# Stepwise edits to a nanobody against a DUF2693 domain-containing protein

The target was a DUF2693 domain-containing protein from Rikenellaceae.

Target sequence: MKRNDLQMIMRRAWTIARTTGKTFNICLVKAWSLYRLTQRMRAGVVRFAYEKADGTLRRAAGTLHEVAATIKGTGRPNDALTIRYYDVEADGWRSFKVENFVTVY

Starting nanobody, numbered sequentially along the chain: QVKLEESGGGLVQAGRSLRLSCAASEHGSGAALLGWFRQAPGKERESVAVILVRFDLPSYADSVKGRFTISRDNAKKTLYLQMNSLKPEDTAVYYCAAIFLGEGVRFSWGQGTQVTVSS

Modelled complex:
């Protein structure tokens, strides 16, 4: 695991803690899950769920595999606030706030 | 399994300093992070400071930035928390933790040391 990966995990954990007020244990578990999700999405399509802004659940089939080059290298890296992914069912890019992540299934 | 033993807590007046120590077993070198956490009465345990072991890279809760410093002494297998300019709101049981990243996240906790800051 690279230095930048660990730094992003930590930034996300602190972001979730500041946003939700939840304990760091819970926030770090979620940040680690998001790291694993992004690693798996670089290798293929992953099914996962998150809460939309209106509180309803979105079930997504998302990937980062071979789509970064196709999307013209839009250049916005994932950051501590959001996860961006290509939604293969919606045929387009979507994003969600890190604190709204629910699970991989 | 890593064993963690905290020391250095006590009663101190506001504005003063304390240094907490945490002795770790030799097997604690497998942790991805080491950290200090605290729990005040009636509140949930919160992170204070964590350090990325491999890169010696610290991060801090906003409430302690500039006042607290996390550090390590590899020769002694010891984690430190230097706490300066202490405030009554810093009163808590302070825990040392080793954090392992694998299939999930696993925490190993010390027993805790009480820090009480009087006004």
């Amino acid at each position: 695991m690279k230095r930048n990966d660990l730094q992003m995990i930590m930034r996300r954990a602190w972001t979730i803690a500041r946003t939700t007020g939840k304990t760091f244990n819970i926030c770090l578990v979620k940040a680690w899950s998001l790291y694993r999700l992004t690693q798996r999405m670089r290798a293929g399509v992953v099914r996962f769920a998150y809460e939309k802004a209106d509180g309803t659940l979105r079930r997504a089939a998302g990937t980062l595999h071979e789509v970064a080059a196709t999307i013209k290298g839009t250049g916005r890296p994932n950051d501590a606030l959001t996860i961006r992914y290509y939604d293969v069912e919606a045929d387009g890019w979507r994003s969600f706030k890190v604190e709204n992540f629910v699970t991989v299934y | 399994q890593v064993k963690l033993e905290e020391s250095g807590g006590g009663l101190v007046q506001a504005g003063r300093s304390l240094r907490l120590s945490c002795a770790a077993s030799e097997h604690g070198s497998g942790a991805a992070l080491l950290g200090w956490f605290r729990q005040a009465p009636g509140k949930e345990r919160e992170s204070v400071a964590v350090i990325l072991v491999r890169f010696d890279l610290p991060s801090y809760a906003d409430s302690v930035k500039g006042r607290f410093t996390i550090s390590r002494d590899n020769a002694k297998k010891t984690l430190y928390l230097q706490m300066n300019s202490l405030k009554p709101e810093d009163t808590a049981v302070y825990y040392c933790a080793a954090i392992f990243l694998g299939e999930g996240v696993r925490f190993s906790w010390g027993q805790g040391t009480q820090v009480t800051v009087s006004s």

All structures and effects on binding were computational predictions, not measurements.

## Step 1: S59R and L101I

The prediction for S59R with L101I rated their effect on binding as strongly unfavorable. Binder S59 had hydrogen-bonded to target W14, and binder L101 had packed against target W32. The variant could not be placed reliably, and neither edit could be blamed alone. The starting nanobody remained the working design.

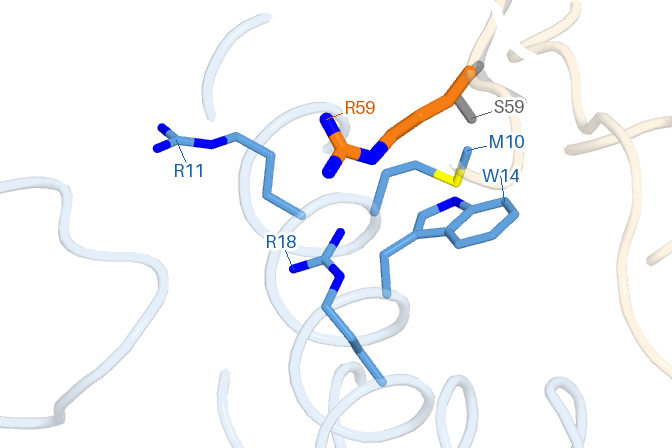
S59R near target M10, R11, W14 and R18, with the old side chain gray, the new one orange and target residues blue. Each close-up shows one of several predicted models, with close polar atoms joined by dashes; the discussion ignores those that don't recur across predictions.

## Step 2: G102V

The modelled grip of the G102V variant on the target loosened. The glycine backbone in CDR3 had hydrogen-bonded to target W32, whereas the variant had no dependable pose. Valine may have restricted a loop shape that glycine allowed.

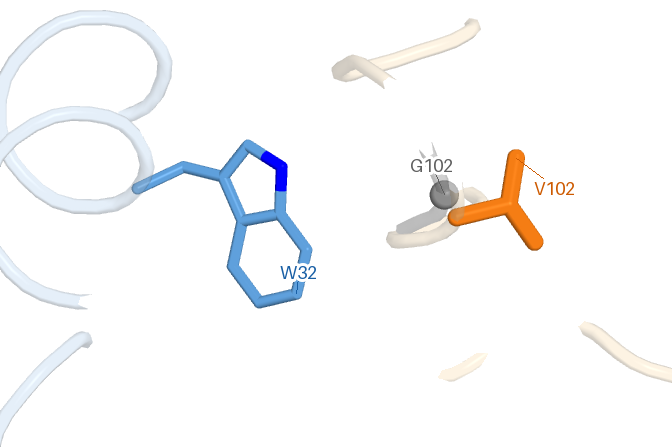
G102V beside target W32.

## Step 3: V53P

For the binder carrying V53P, predicted association was strongly favored over the working design. Neither residue at this CDR2 position touched the target steadily, but binder D62 gained a salt bridge with target R18. Proline may have acted indirectly by stiffening the loop. The edit was carried forward.

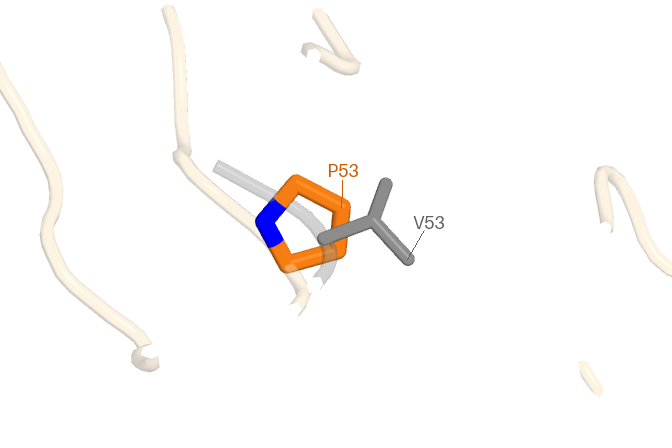
V53P, with no target residue close enough to be drawn.

## Step 4: F107D

Against the working design, the F107D variant was predicted to bind far more weakly. The phenylalanine had rested on target N25 and L28, and no reliable pose emerged with aspartate. Placing a charge beside leucine, while giving up the ring's packing, was probably costly.

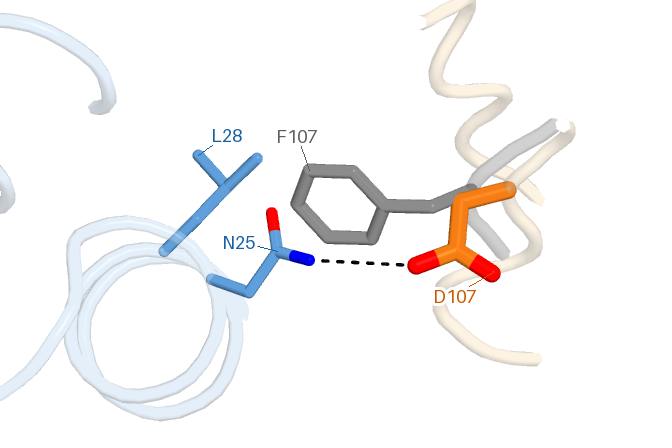
F107D beside target N25 and L28.

## Step 5: V50T and L101N

Together, V50T and L101N greatly weakened computed binding. Binder V50 had contacted target M10 and F24, and binder L101 target W32; the variant's placement was uncertain. Both edits introduced polar groups at largely nonpolar contacts, so either could have been responsible.

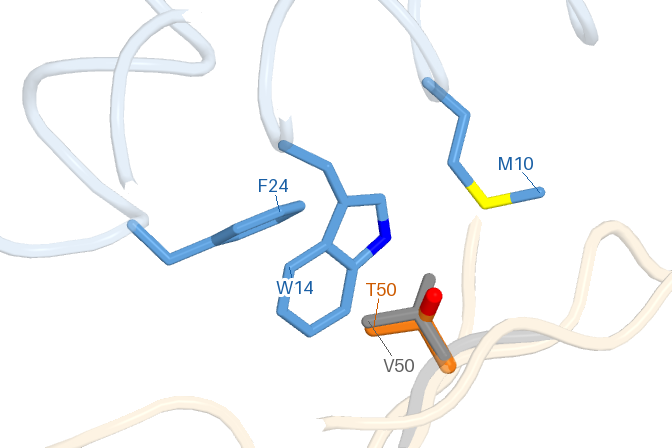
V50T laid onto the earlier design's pose, with target M10, W14 and F24.

## Step 6: L57I

The predicted effect of L57I on binding was favorable. Both isomers packed against target R3 and Q7, so the contacts did not explain the gain, although branching nearer the backbone may have improved the fit. L57I joined V53P in the working design.

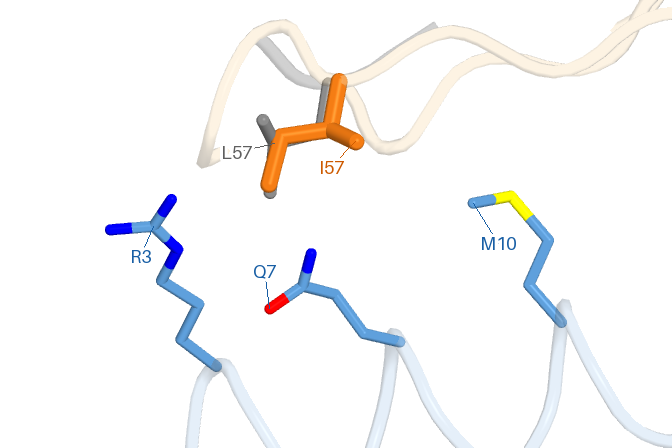
L57I with target R3, Q7 and M10.

## Step 7: L101Q and G104Y

With L101Q and G104Y, the modelled grip loosened sharply. Binder L101 had leaned on target W32, which binder G104 only grazed, and the variant found no convincing pose. Added polarity at 101 or added bulk at 104 could have disturbed this part of CDR3.

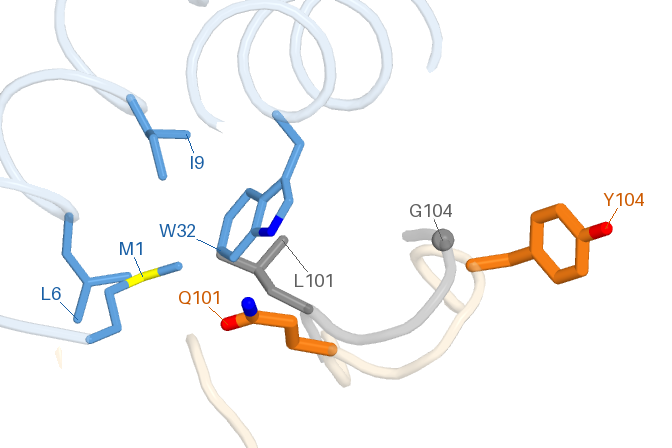
L101Q and G104Y with target M1, L6, I9 and W32.

## Step 8: V50I and I57R

For the binder carrying V50I and I57R, computed association was strongly disfavored. Position 50 kept target F24 but exchanged W14 for M10. Binder I57 had packed on target R3 and Q7, whereas arginine merely brushed Q7, perhaps repelled by R3. Binder L33 gained target L28, but binder S47, S59 and F107 lost their packing on target W14, M10 and L28, respectively.

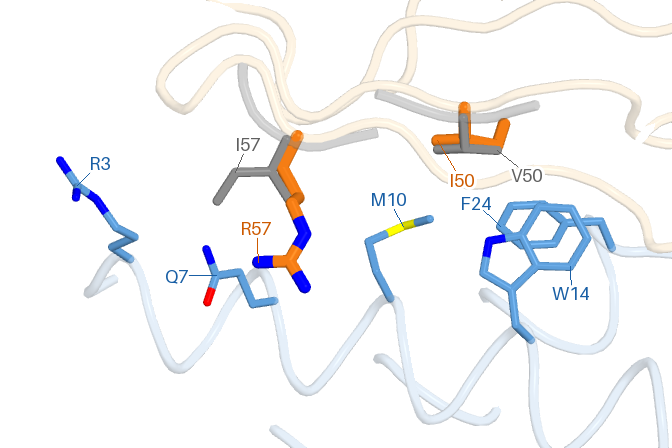
V50I and I57R with target R3, Q7, M10, W14 and F24.

## Step 9: A32G and F55G

The variant with A32G and F55G was predicted to bind about as well as the working design. Position 32 only skimmed target L6 in either form. Position 55 lost its packing on target R3 and L6, and binder R54 lost its hydrogen bond to the target M1 backbone. New packing of binder L33 on target L28 may have compensated, or the lost contacts may have mattered little. Neither edit was kept.

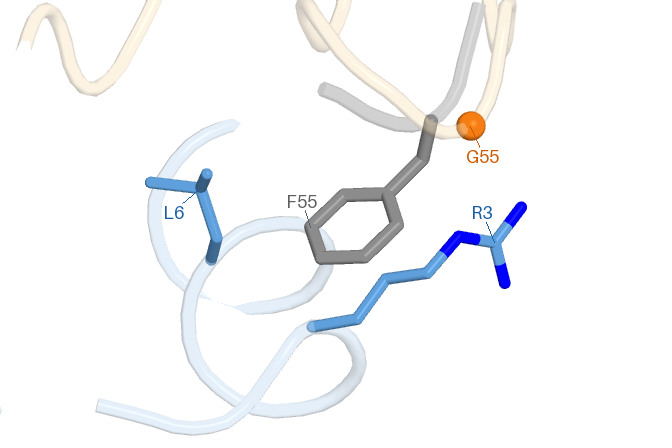
F55G beside target R3 and L6.

## Step 10: F55I

The computed effect of F55I was unfavorable. Isoleucine kept target R3 but traded L6 for Q7, and the binder Y60 backbone gained a hydrogen bond to target R18. Binder V50, R54 and I57 lost contact with target W14, M1 and R3, respectively. Since glycine had been tolerated here alongside A32G, an awkward fit of isoleucine seemed likelier than a need for the ring.

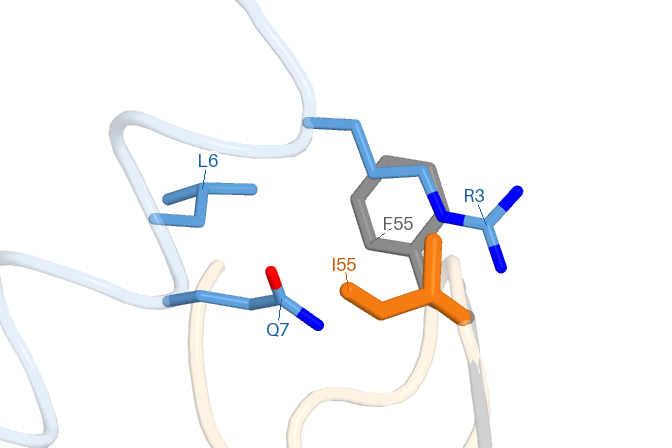
F55I with target R3, L6 and Q7.

## Step 11: S59W and V105Y

The predicted grip of the variant with S59W and V105Y slackened greatly. Binder S59 had touched target M10 and hydrogen-bonded to W14, while binder V105 had nestled among target L28, V29 and W32. No trustworthy pose remained, suggesting that one or both sites lacked room for a large ring.

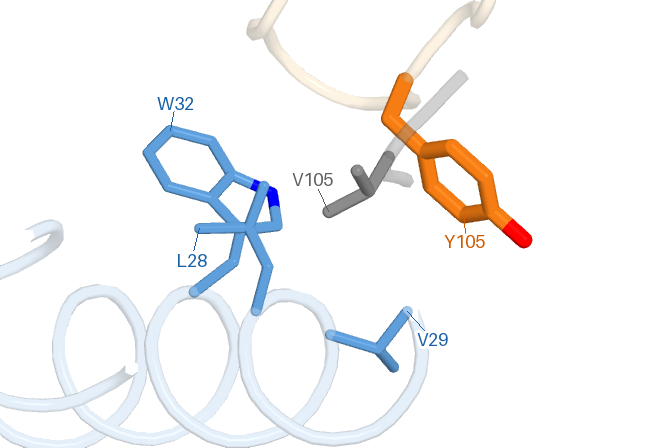
V105Y laid onto the earlier design's pose, with target L28, V29 and W32.

## Step 12: L52W and R54F

With L52W and R54F, modelled association was heavily disfavored relative to the working design. Tryptophan retained the leucine's contacts with target L6 and M10 but lost Q7, and phenylalanine gave up the arginine's hydrogen bond to target M1. Binder L33 gained target L28, yet binder V50, I57 and S59 all lost packing, possibly because the added bulk displaced CDR2.

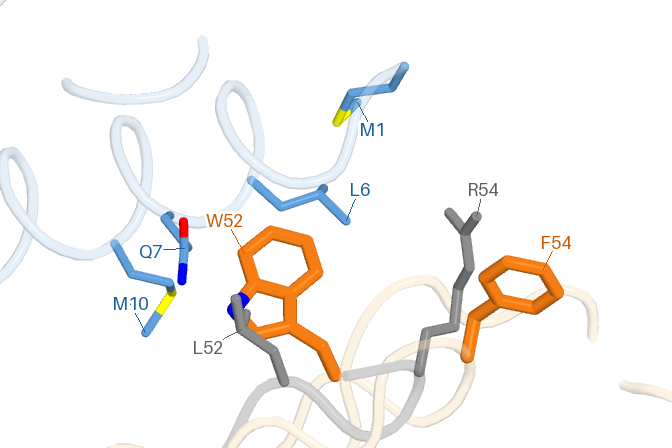
L52W and R54F with target M1, L6, Q7 and M10.

## Step 13: I57H and E103V

Compared with the working design, the variant with I57H and E103V was expected to bind more weakly. Histidine kept target Q7 but lost R3, while position 103 retained its backbone hydrogen bond to target R36. The lost packing offered one explanation, though removing a negative charge near that arginine could also have mattered.

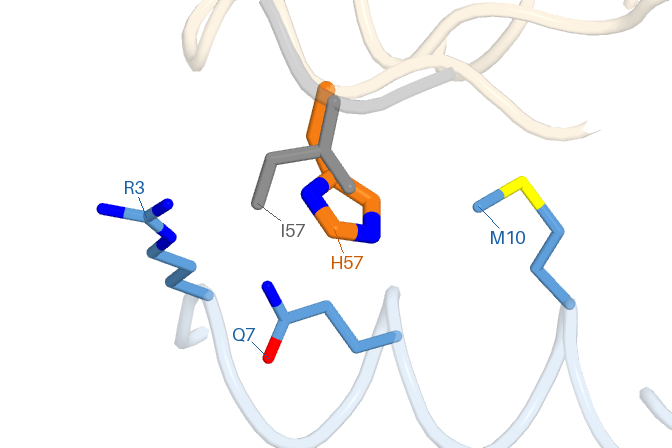
I57H with target R3, Q7 and M10.

## Step 14: L33F and L52I

Together, L33F and L52I strengthened predicted binding. In CDR1, binder L33 had reached only target M10, whereas phenylalanine spanned L6, I9, M10 and L28. Position 52 kept target L6 and Q7 but released M10, and binder V50 and S59 lost target W14 and M10, respectively. The ring's broader hydrophobic coverage plausibly outweighed these losses, although neither edit was tested alone. Both entered the working design.

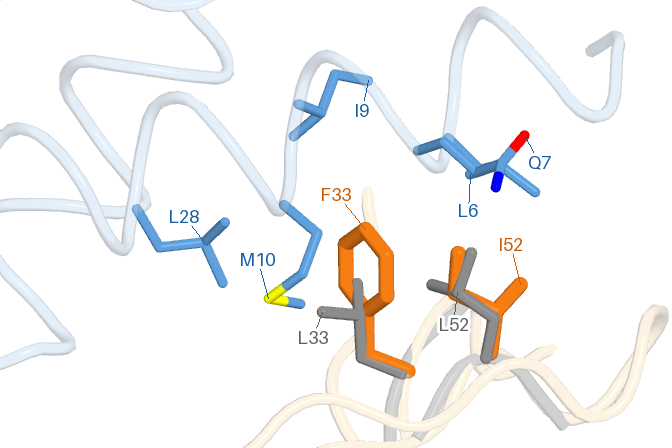
L33F and L52I with target L6, Q7, I9, M10 and L28.

## Step 15: L101N and G104I

The prediction for L101N with G104I was strongly unfavorable. Asparagine still packed on target W32 and added a hydrogen bond to it, and binder A32 and F33 also reached that ring. However, position 104 lost its faint contact with target W32 and R36, and the backbone hydrogen bonds from binder G102 and E103 to those residues disappeared. CDR3 had perhaps shifted into a poorer arrangement.

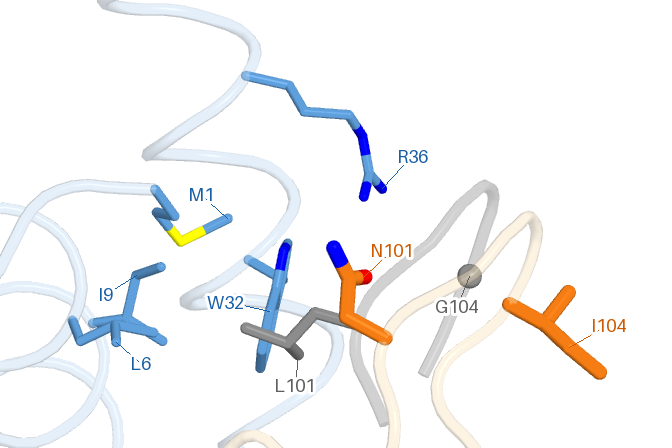
L101N and G104I with target M1, L6, I9, W32 and R36.

## Step 16: F33P and L101I

The computed grip with F33P and L101I was far looser. Binder F33 had covered target L6, I9, M10 and L28, and binder L101 had met target W32; the variant could not be positioned with confidence. Proline probably could not replace the ring, but L101I might also have contributed.

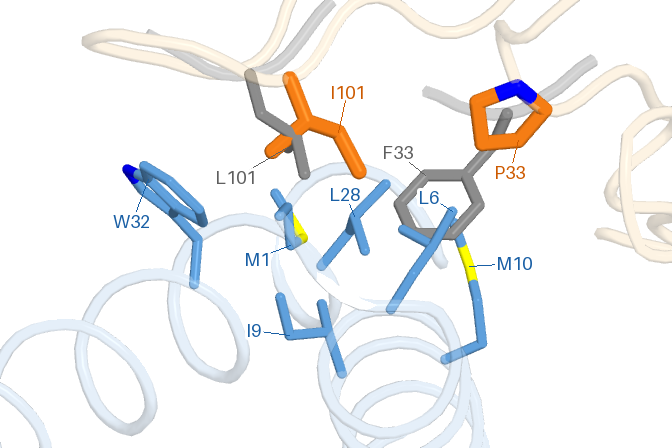
F33P and L101I with target M1, L6, I9, M10, L28 and W32.

## Step 17: S29M

For the binder carrying S29M, predicted association was roughly on par with the working design. Neither serine nor methionine at this CDR1 position made lasting contact with the target, which probably explained the indifference. The edit was not retained.

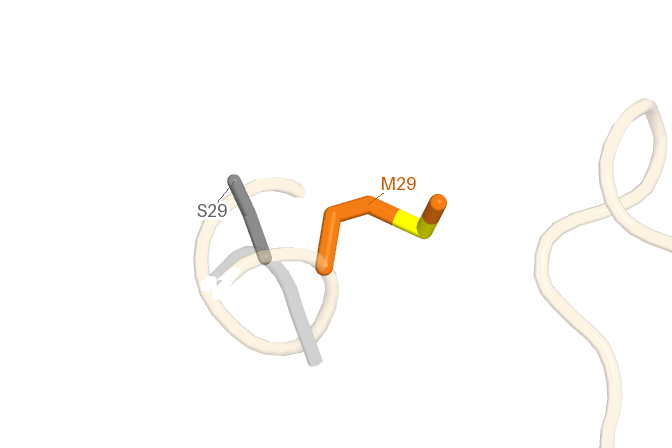
S29M, with no target residue near enough to be shown.

## Step 18: F55Y

The F55Y variant and the working design were predicted to bind about equally. Tyrosine preserved the packing on target R3 and L6 and also reached K2, but that extra contact apparently added little. Phenylalanine stayed.

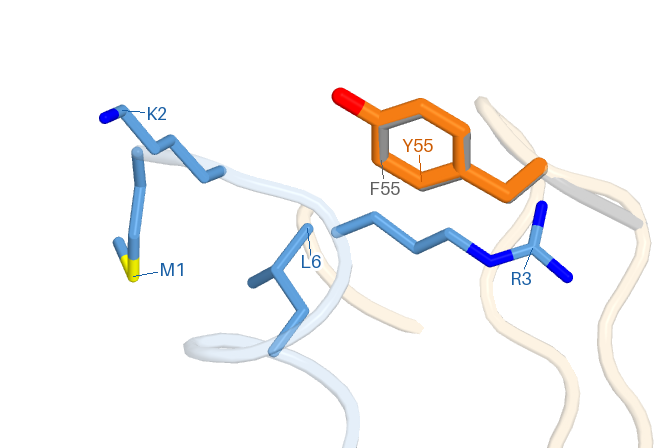
F55Y with target M1, K2, R3 and L6.

## What the predictions favored

The best design carried V53P, L57I, L33F and L52I. Its interface was modelled with confidence, and its predicted binding was far better than that of the starting nanobody.

Final sequence: QVKLEESGGGLVQAGRSLRLSCAASEHGSGAAFLGWFRQAPGKERESVAVIIPRFDIPSYADSVKGRFTISRDNAKKTLYLQMNSLKPEDTAVYYCAAIFLGEGVRFSWGQGTQVTVSS

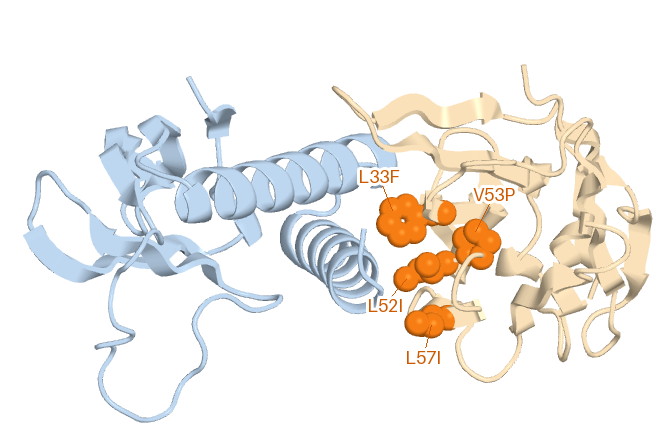
The final complex, with the target pale blue, the binder pale orange and the side chains that differ from the start as orange spheres.

The predictions favored closely fitted hydrophobic side chains against the target's helices. Binder F33 spanned target L6, I9, M10 and L28, binder V50 met target M10 and F24, and isoleucines at 52 and 57 together covered target R3, L6 and Q7. In CDR3, L101, V105 and F107 lay along the target surface formed by N25, L28, V29 and W32.

Around this core, the preferred design kept a small hydrogen-bonding serine at 59 for target W14, an aspartate at 62 for target R18, and CDR3 backbone hydrogen bonds to target W32 and R36. Loop shape appeared to matter too, with proline favored at 53 and glycines retained at 102 and 104. Binder position 29 tolerated methionine, and 55 accepted tyrosine or, alongside A32G, glycine, but not isoleucine.

The predictions argued directly against aspartate at binder position 107 and valine at 102. Paired edits, which left individual blame uncertain, also cautioned against replacing binder V50, L101 or G104, adding large rings at 52, 54, 59 or 105, placing arginine or histidine at 57, and putting proline at 33.